Engineer: The surface this nanobody covers is a helix with both hydrophobic and acidic side chains, bordered by strands and loops, on an acyl-CoA thioesterase from Actinomycetes.

The target sequence is: MGFTHRVRVRYGDCDMQGVVFNANYLGFVDDAMDVWLRGVLGENYTEGFDYAVKKAGIEWVSPARHGEEIEVSPEVIRWGRTSFDVGVRLDVGDRAVCRAELTFVCIDHDSYRPIPVPEHVRAALS

The starting nanobody is: EVQLLESGGGEVQPGGSLRLSCAASGFTFRGYMMHWYRQAPGKQREWVSTIVRRMLNDYASSVKGRFTISRDNAKNTLYLQMSSLRAEDTAVYYCAKDEDRGSASLNPDYWGQGTLVTVKP

Co-folded model of the target and the binder:
Amino acid sequence: MGFTHRVRVRYGDCDMQGVVFNANYLGFVDDAMDVWLRGVLGENYTEGFDYAVKKAGIEWVSPARHGEEIEVSPEVIRWGRTSFDVGVRLDVGDRAVCRAELTFVCIDHDSYRPIPVPEHVRAALS
Amino acid sequence: EVQLLESGGGEVQPGGSLRLSCAASGFTFRGYMMHWYRQAPGKQREWVSTIVRRMLNDYASSVKGRFTISRDNAKNTLYLQMSSLRAEDTAVYYCAKDEDRGSASLNPDYWGQGTLVTVKP
Repeated sequence: MGFTHRVRVRYGDCDMQGVVFNANYLGFVDDAMDVWLRGVLGENYTEGFDYAVKKAGIEWVSPARHGEEIEVSPEVIRWGRTSFDVGVRLDVGDRAVCRAELTFVCIDHDSYRPIPVPEHVRAALS
Repeated sequence: EVQLLESGGGEVQPGGSLRLSCAASGFTFRGYMMHWYRQAPGKQREWVSTIVRRMLNDYASSVKGRFTISRDNAKNTLYLQMSSLRAEDTAVYYCAKDEDRGSASLNPDYWGQGTLVTVKP
């Protein structure tokens, strides 16, 4: 079953024309990942495991506007040894807002050194 | 209380490089997205770059490819590496933080005092 995180666009997210400022989509994606992992792995999932973006490809399709609700839907699309790729869809209803492909590296939360993908993380997100 | 202290500004020749730093305190730094803005003399403050907790980042088109935002969560420090500097990059550069989920518009809730970057003509 897929995961979706919903975000209502507020005035503070937007420029003067009521269009979401692009930097705020980065926050929506980051928040969705955190909510997803907290729900699947537990509130303290960062004890001994964390992740950081190694590479990102982002396509801006059409902007979201004040009052709209963005659905942020991350999904693992590839597993590596220390990395995993996540496809992220941002939609308002049937309208595509943004598409991203992110490569994350698994890291130790405190040292930031790369670690192998923990088996429990792979199992939980598959 | 939230404090953001920028440093690393100075005078540089066109094509040169500078690294700006922002020391953060008074909040759990690693939990927040962080931003750089700049304000040239007589102009409105403009967004330069944003980095989130897990390093996803983006840049204003005018600096993409020349500037690199980064953060060191262990040192509570935000960085901006500036390369291939041009006269139009002359500005006061500000570190900024949102109070909640990234009201990263032109009105972030917290600003530093700024550090001046001057690119000589």

Analyst: Every structure and outcome here is computed, and none of these binders has been made or measured. Numbering runs sequentially along each chain, with no antibody scheme. Each round applies swaps to the template, the best design so far.

Engineer: What comes of D58Q in CDR2, with R101P and A104F in CDR3?

Analyst: The variant ranks far lower than the start, with no reliable pose. In the template, R101 forms a salt bridge with target D13 and lies against target F28, while A104's backbone hydrogen-bonds to target N24. D58 only grazes the surface. Proline cannot keep that bridge, and phenylalanine may crowd its site, but the effects cannot be separated.

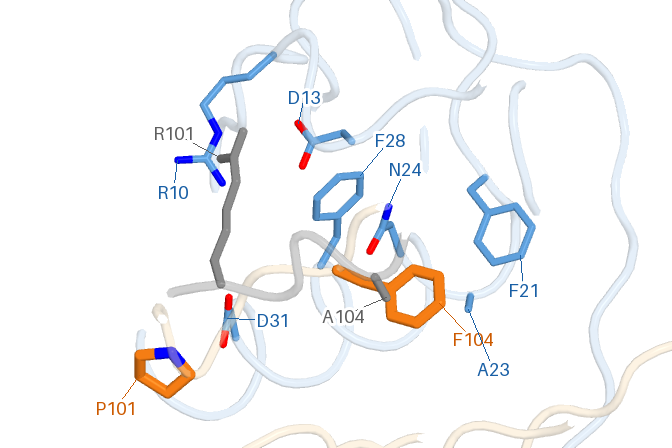
R101P and A104F overlaid on the template's pose near target D13, N24 and F28, with old side chains gray, new ones orange and target residues blue. Dashes in these pictures mark polar contacts in a single prediction; some don't hold up in repeat predictions, and the text doesn't count them.

Engineer: And D58S with A104P?

Analyst: That also ranks far lower, and its placement is uncertain. D58 has little contact to lose, so I suspect that proline distorts the backbone that meets target N24.

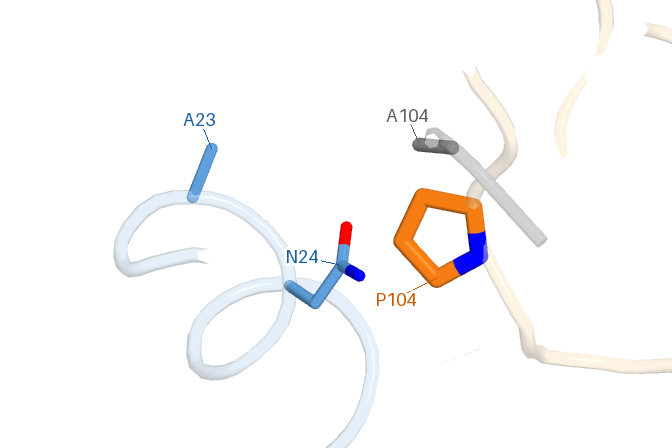
A104P beside target A23 and N24.

Engineer: How about R30S in CDR1, with D100Q and A104L in CDR3?

Analyst: Far lower again, without a dependable pose. The template's R30 hydrogen-bonds to target H109 and Y112, and its D100 pairs with target R10. Serine lacks the reach, glutamine lacks the charge, and leucine may be too large to replace alanine.

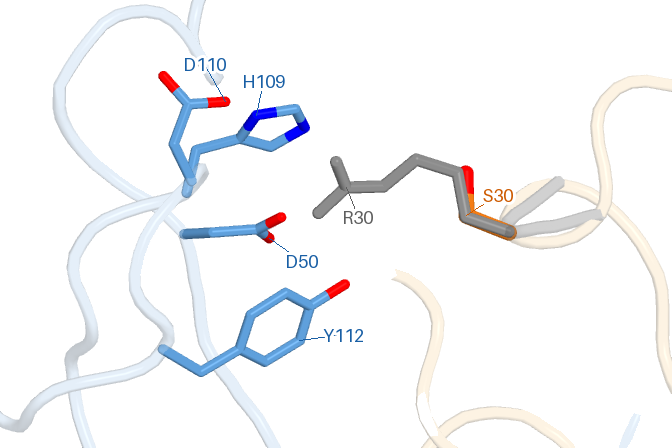
R30S on the template's pose, near target H109 and Y112.

Engineer: Suppose R30F comes with V52R in CDR2.

Analyst: The pair ranks far lower and finds no clear placement. Phenylalanine cannot supply R30's side-chain hydrogen bonds. V52 nestles against target L26 and D30, where arginine may not fit despite its complementary charge.

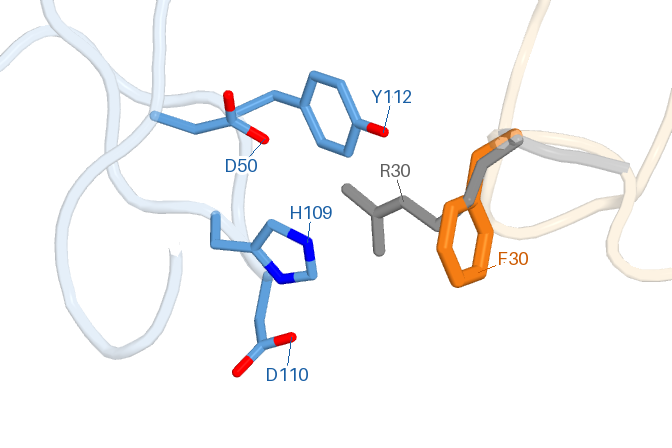
R30F on the template's pose, near target H109 and Y112.

Engineer: What about T50E in CDR2 and G102N in CDR3?

Analyst: They rank far lower, leaving the pose unresolved. T50 rests on target A23, so glutamate may bury a charge against a methyl group. G102 only brushes target D13 and N24, which says little about asparagine's effect.

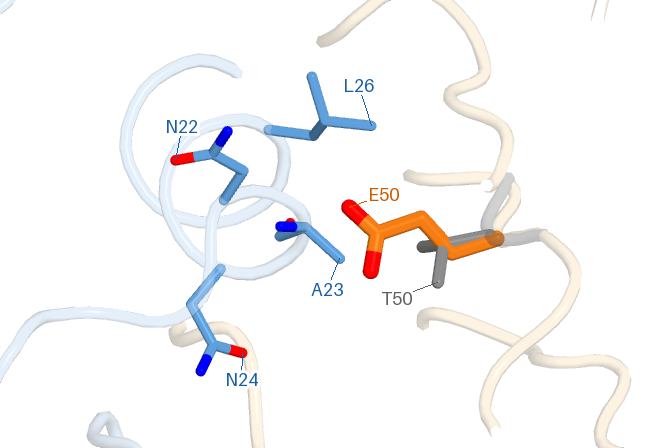
T50E on the template's pose, near target A23 and L26.

Engineer: Take M33L in CDR1, plus R54G and L56F in CDR2.

Analyst: This ranks far lower, with no trustworthy pose. Glycine removes R54's salt bridges to target D34 and D50. The other swaps reshape close contacts: binder M33 with target G27, and L56 with target L26, V29 and V53. Lost charge pairing and poorer fit could both contribute.

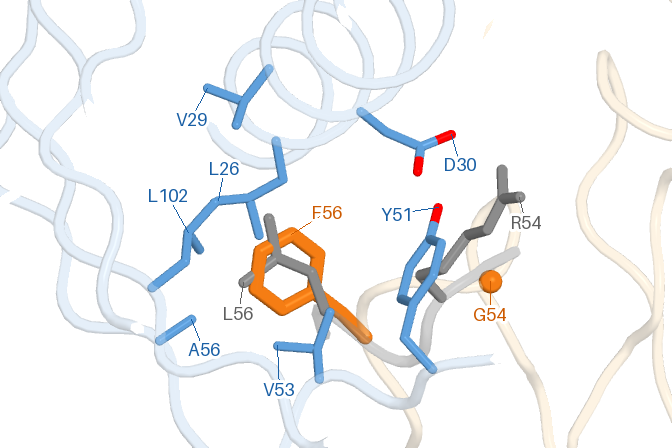
L56F and R54G among target L26, V29, Y51 and V53.

Engineer: How do R30K and R101Q fare?

Analyst: Both residues stay polar, yet the design ranks far lower and has no settled pose. Lysine may not reproduce arginine's hydrogen bonds to target H109 and Y112, and neutral glutamine cannot form the salt bridge to target D13.

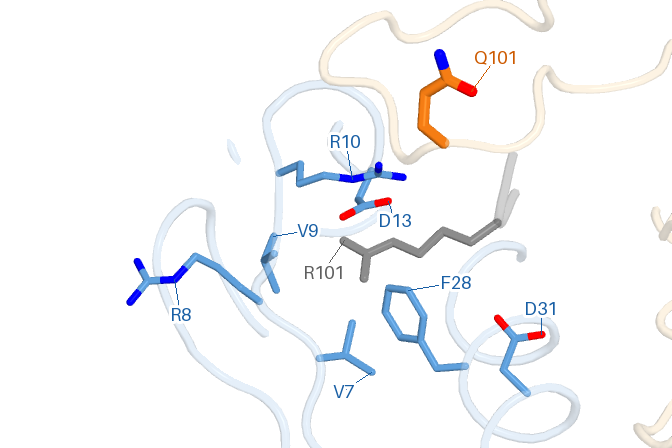
R101Q on the template's pose, near target R10, D13 and F28.

Engineer: What happens with V52S, R101P and, further along CDR3, L106G?

Analyst: That combination ranks higher and becomes the template. S52 keeps valine's contact with target L26 and adds a hydrogen bond to target D30, a natural partner for a hydroxyl. P101 gives up arginine's contacts, but also removes a positive charge near target R10. Position 106 has no steady contact before or after. Nearby, the backbones of R53 and R54 gain hydrogen bonds to target D30, while R53 loses its bridge to target D34. The new bonds or reduced repulsion may explain the gain, and P101 is evidently tolerable in this company.

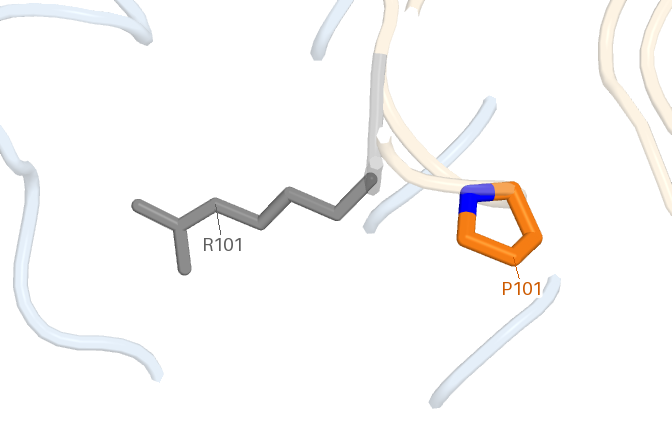
R101P, with the earlier binder overlaid on the variant's pose.

Engineer: From there, what do S52T, R54S and G106R do?

Analyst: The result ranks far lower, and the pose shifts. T52 touches target L26 and D30 but loses serine's hydrogen bond. S54 hydrogen-bonds to target D30 and retains the backbone pairing with target V53, but drops the salt bridge to target D50. R106 merely skims target F21. The CDR2 losses seem the likelier cause.

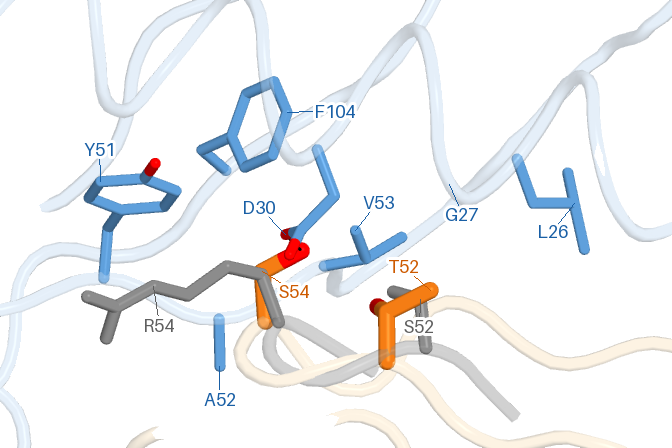
R54S and S52T near target L26, D30, Y51 and V53.

Engineer: And R53H and N57D in CDR2, with S103E in CDR3?

Analyst: It ranks far lower, with no credible placement. N57 and S103 hardly engage the target, but R53 forms salt bridges with target D30 and D31. Each swap makes the binder more negative, which probably suits this acidic helix poorly.

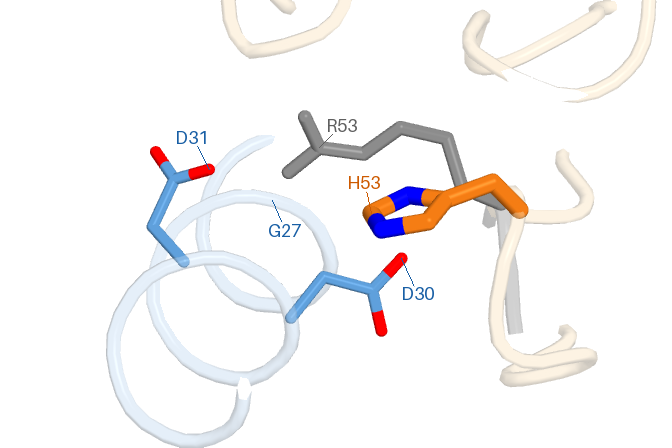
R53H on the template's pose, near target D30 and D31.

Engineer: What of L56R with S103R?

Analyst: These rank far lower too, and the pose is undetermined. L56 sits among target L26, V29, V53 and I58, a hydrophobic patch unlikely to welcome a charge. Arginine at 103, where serine grazes target N24, could add crowding.

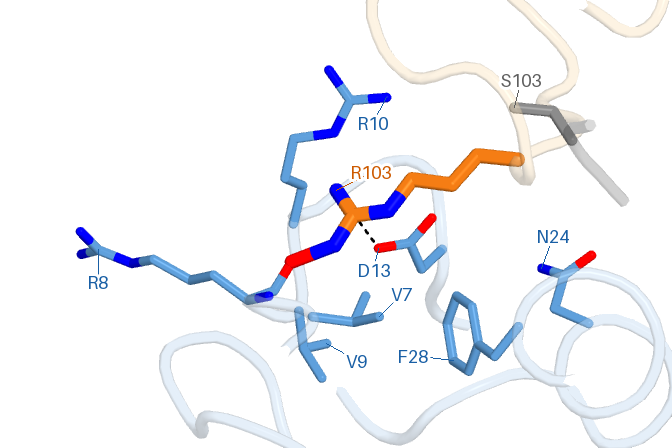
S103R near target R10, D13, N24 and F28.

Engineer: Consider T50V and L56G, with S105G in CDR3.

Analyst: The variant ranks far lower and lacks a convincing pose. Valine could plausibly keep T50's contacts with target A23 and L26, and S105 contributes little contact. My main suspect is glycine at 56, which leaves nothing to fill the hydrophobic patch.

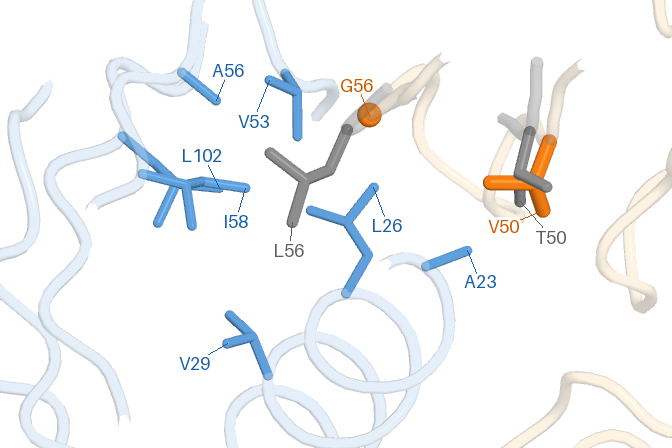
L56G and T50V near target A23, L26, V29 and I58.

Engineer: How does the CDR2 set R53K, L56F and D58A compare?

Analyst: Far lower than the template, with no firm placement. Lysine keeps the charge facing target D30 and D31 but changes the bonding geometry, while phenylalanine may overfill leucine's site. Alanine replaces a marginal contact, and its own effect is hidden here.

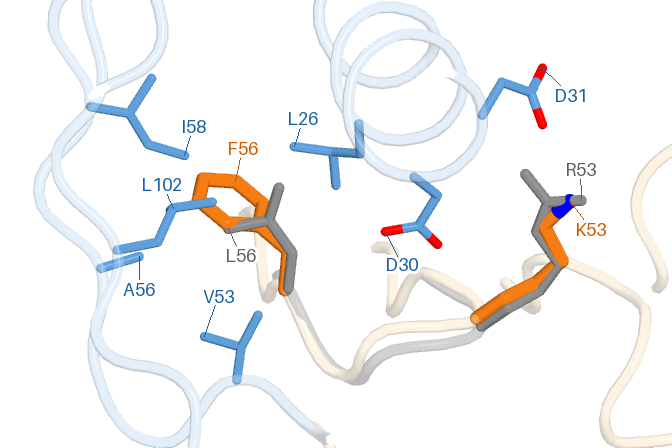
L56F and R53K on the template's pose, near target L26, D30, D31 and V53.

Engineer: What about M55I in CDR2 with A104H?

Analyst: This pair ranks far lower, its pose uncertain. M55 lies against target A52 and Y112, where branched isoleucine may fit badly. A104 tucks against target A23 and N24, and histidine may be too bulky there.

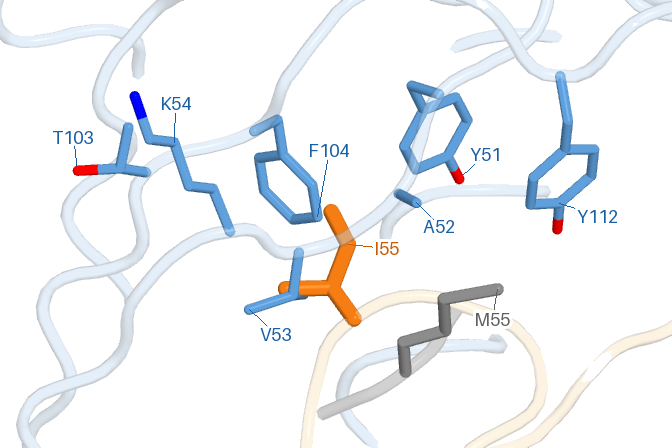
M55I on the template's pose, near target A52, V53 and Y112.

Engineer: And D58A with G106L?

Analyst: The design ranks higher, so both swaps enter the template. Where aspartate only brushes target L26 and W60, alanine settles against them, suggesting that this hydrophobic spot prefers a small, uncharged group. The restored L106 lightly touches target C14, D15 and M16. Elsewhere, R53 regains its bridge to target D34, while R54 loses its bridge to target D50. Neither swap can take sole credit.

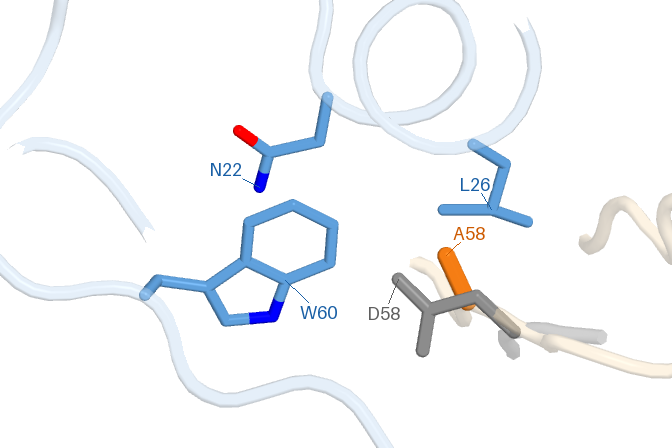
D58A beside target N22, L26 and W60.

Engineer: Where do R53Y and G102L land?

Analyst: They rank lower. Y53 retains the backbone hydrogen bond and close contact with target D30, but forfeits salt bridges to target D30, D31 and D34. Leucine at 102 reaches target D31, which apparently does not make up for the lost charge.

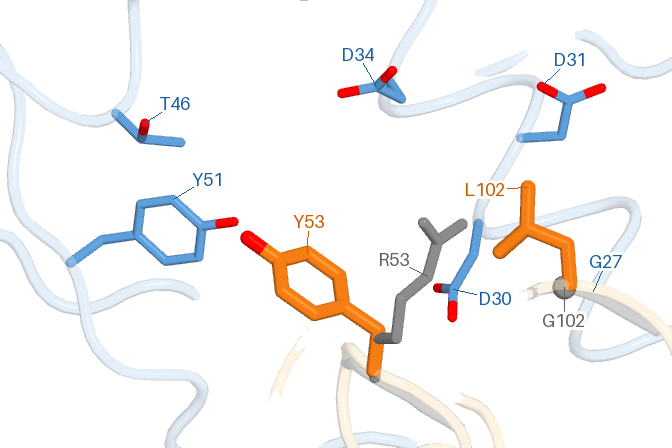
R53Y and G102L near target D30, D31 and D34.

Engineer: What follows from R54W, G102H and S103L?

Analyst: A lower rank. Tryptophan keeps R54's contacts with target M33, L102 and F104 and adds target L37 and Y51. However, it loses the salt bridges to target D30 and D34 and the hydrogen bond to target Y45. H102 meets target D31 and D34, while L103 has no steady partner. Extra packing seems a poor trade for arginine's polar bonds.

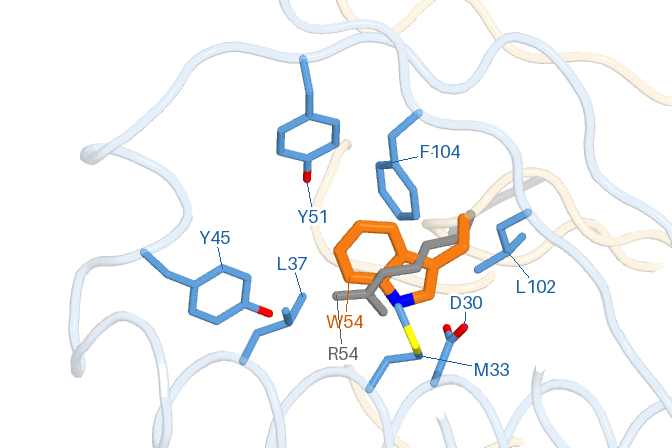
R54W among target D30, M33, L37, Y45 and F104.

Engineer: How about N57T with G102Y?

Analyst: This ranks higher, and both are carried forward. Glycine at 102 only grazes target N24 and G27, whereas tyrosine lies along target G27, D30, D31 and D34 and hydrogen-bonds to that last aspartate. T57 stays peripheral, like asparagine, and L106 now rests on target F21. Tyrosine's ring and hydroxyl are the likelier source of the gain, though the swap is not isolated.

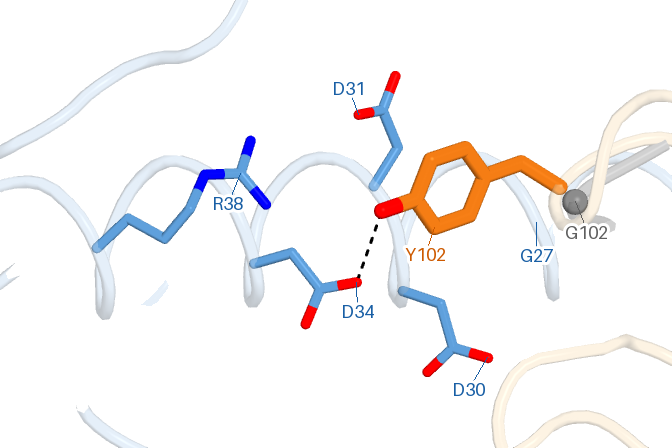
G102Y beside target G27, D30, D31 and D34.

Engineer: Which design is best overall?

Analyst: That template, which ranks far higher than the start and has a confidently predicted interface. It carries V52S, N57T, D58A, R101P and G102Y, with position 106 back to leucine.

Its sequence is: EVQLLESGGGEVQPGGSLRLSCAASGFTFRGYMMHWYRQAPGKQREWVSTISRRMLTAYASSVKGRFTISRDNAKNTLYLQMSSLRAEDTAVYYCAKDEDPYSASLNPDYWGQGTLVTVKP

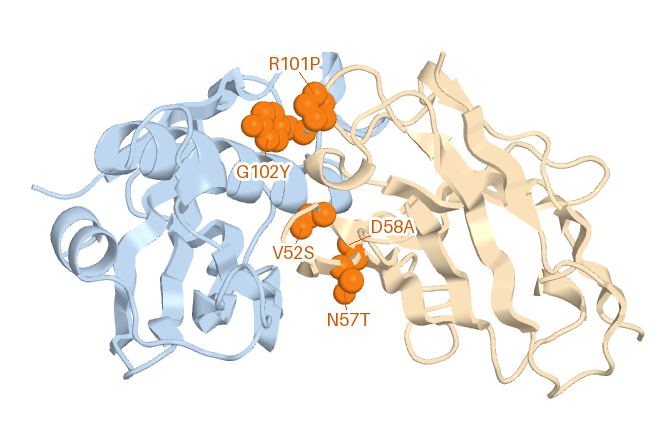
The final complex, with the target pale blue, the binder pale orange and side chains that differ from the start as orange spheres.

Engineer: So what does this target want from a binder?

Analyst: The predictions favor an interface led by CDR2, although grouped swaps make each preference an inference. Facing target D30 and D34, they favor serine at 52, arginines at 53 and 54, and tyrosine at 102. Around target L26, they favor a close hydrophobic fit from leucine at 56 and alanine at 58, supported by binder M33 and T50. Framework W47 and a small A104 cover target F21 and A23. They disfavor designs that replace either of those arginines, add acidic residues near the helix, enlarge, remove or charge the side chain at 56, or put bulk or proline at 104.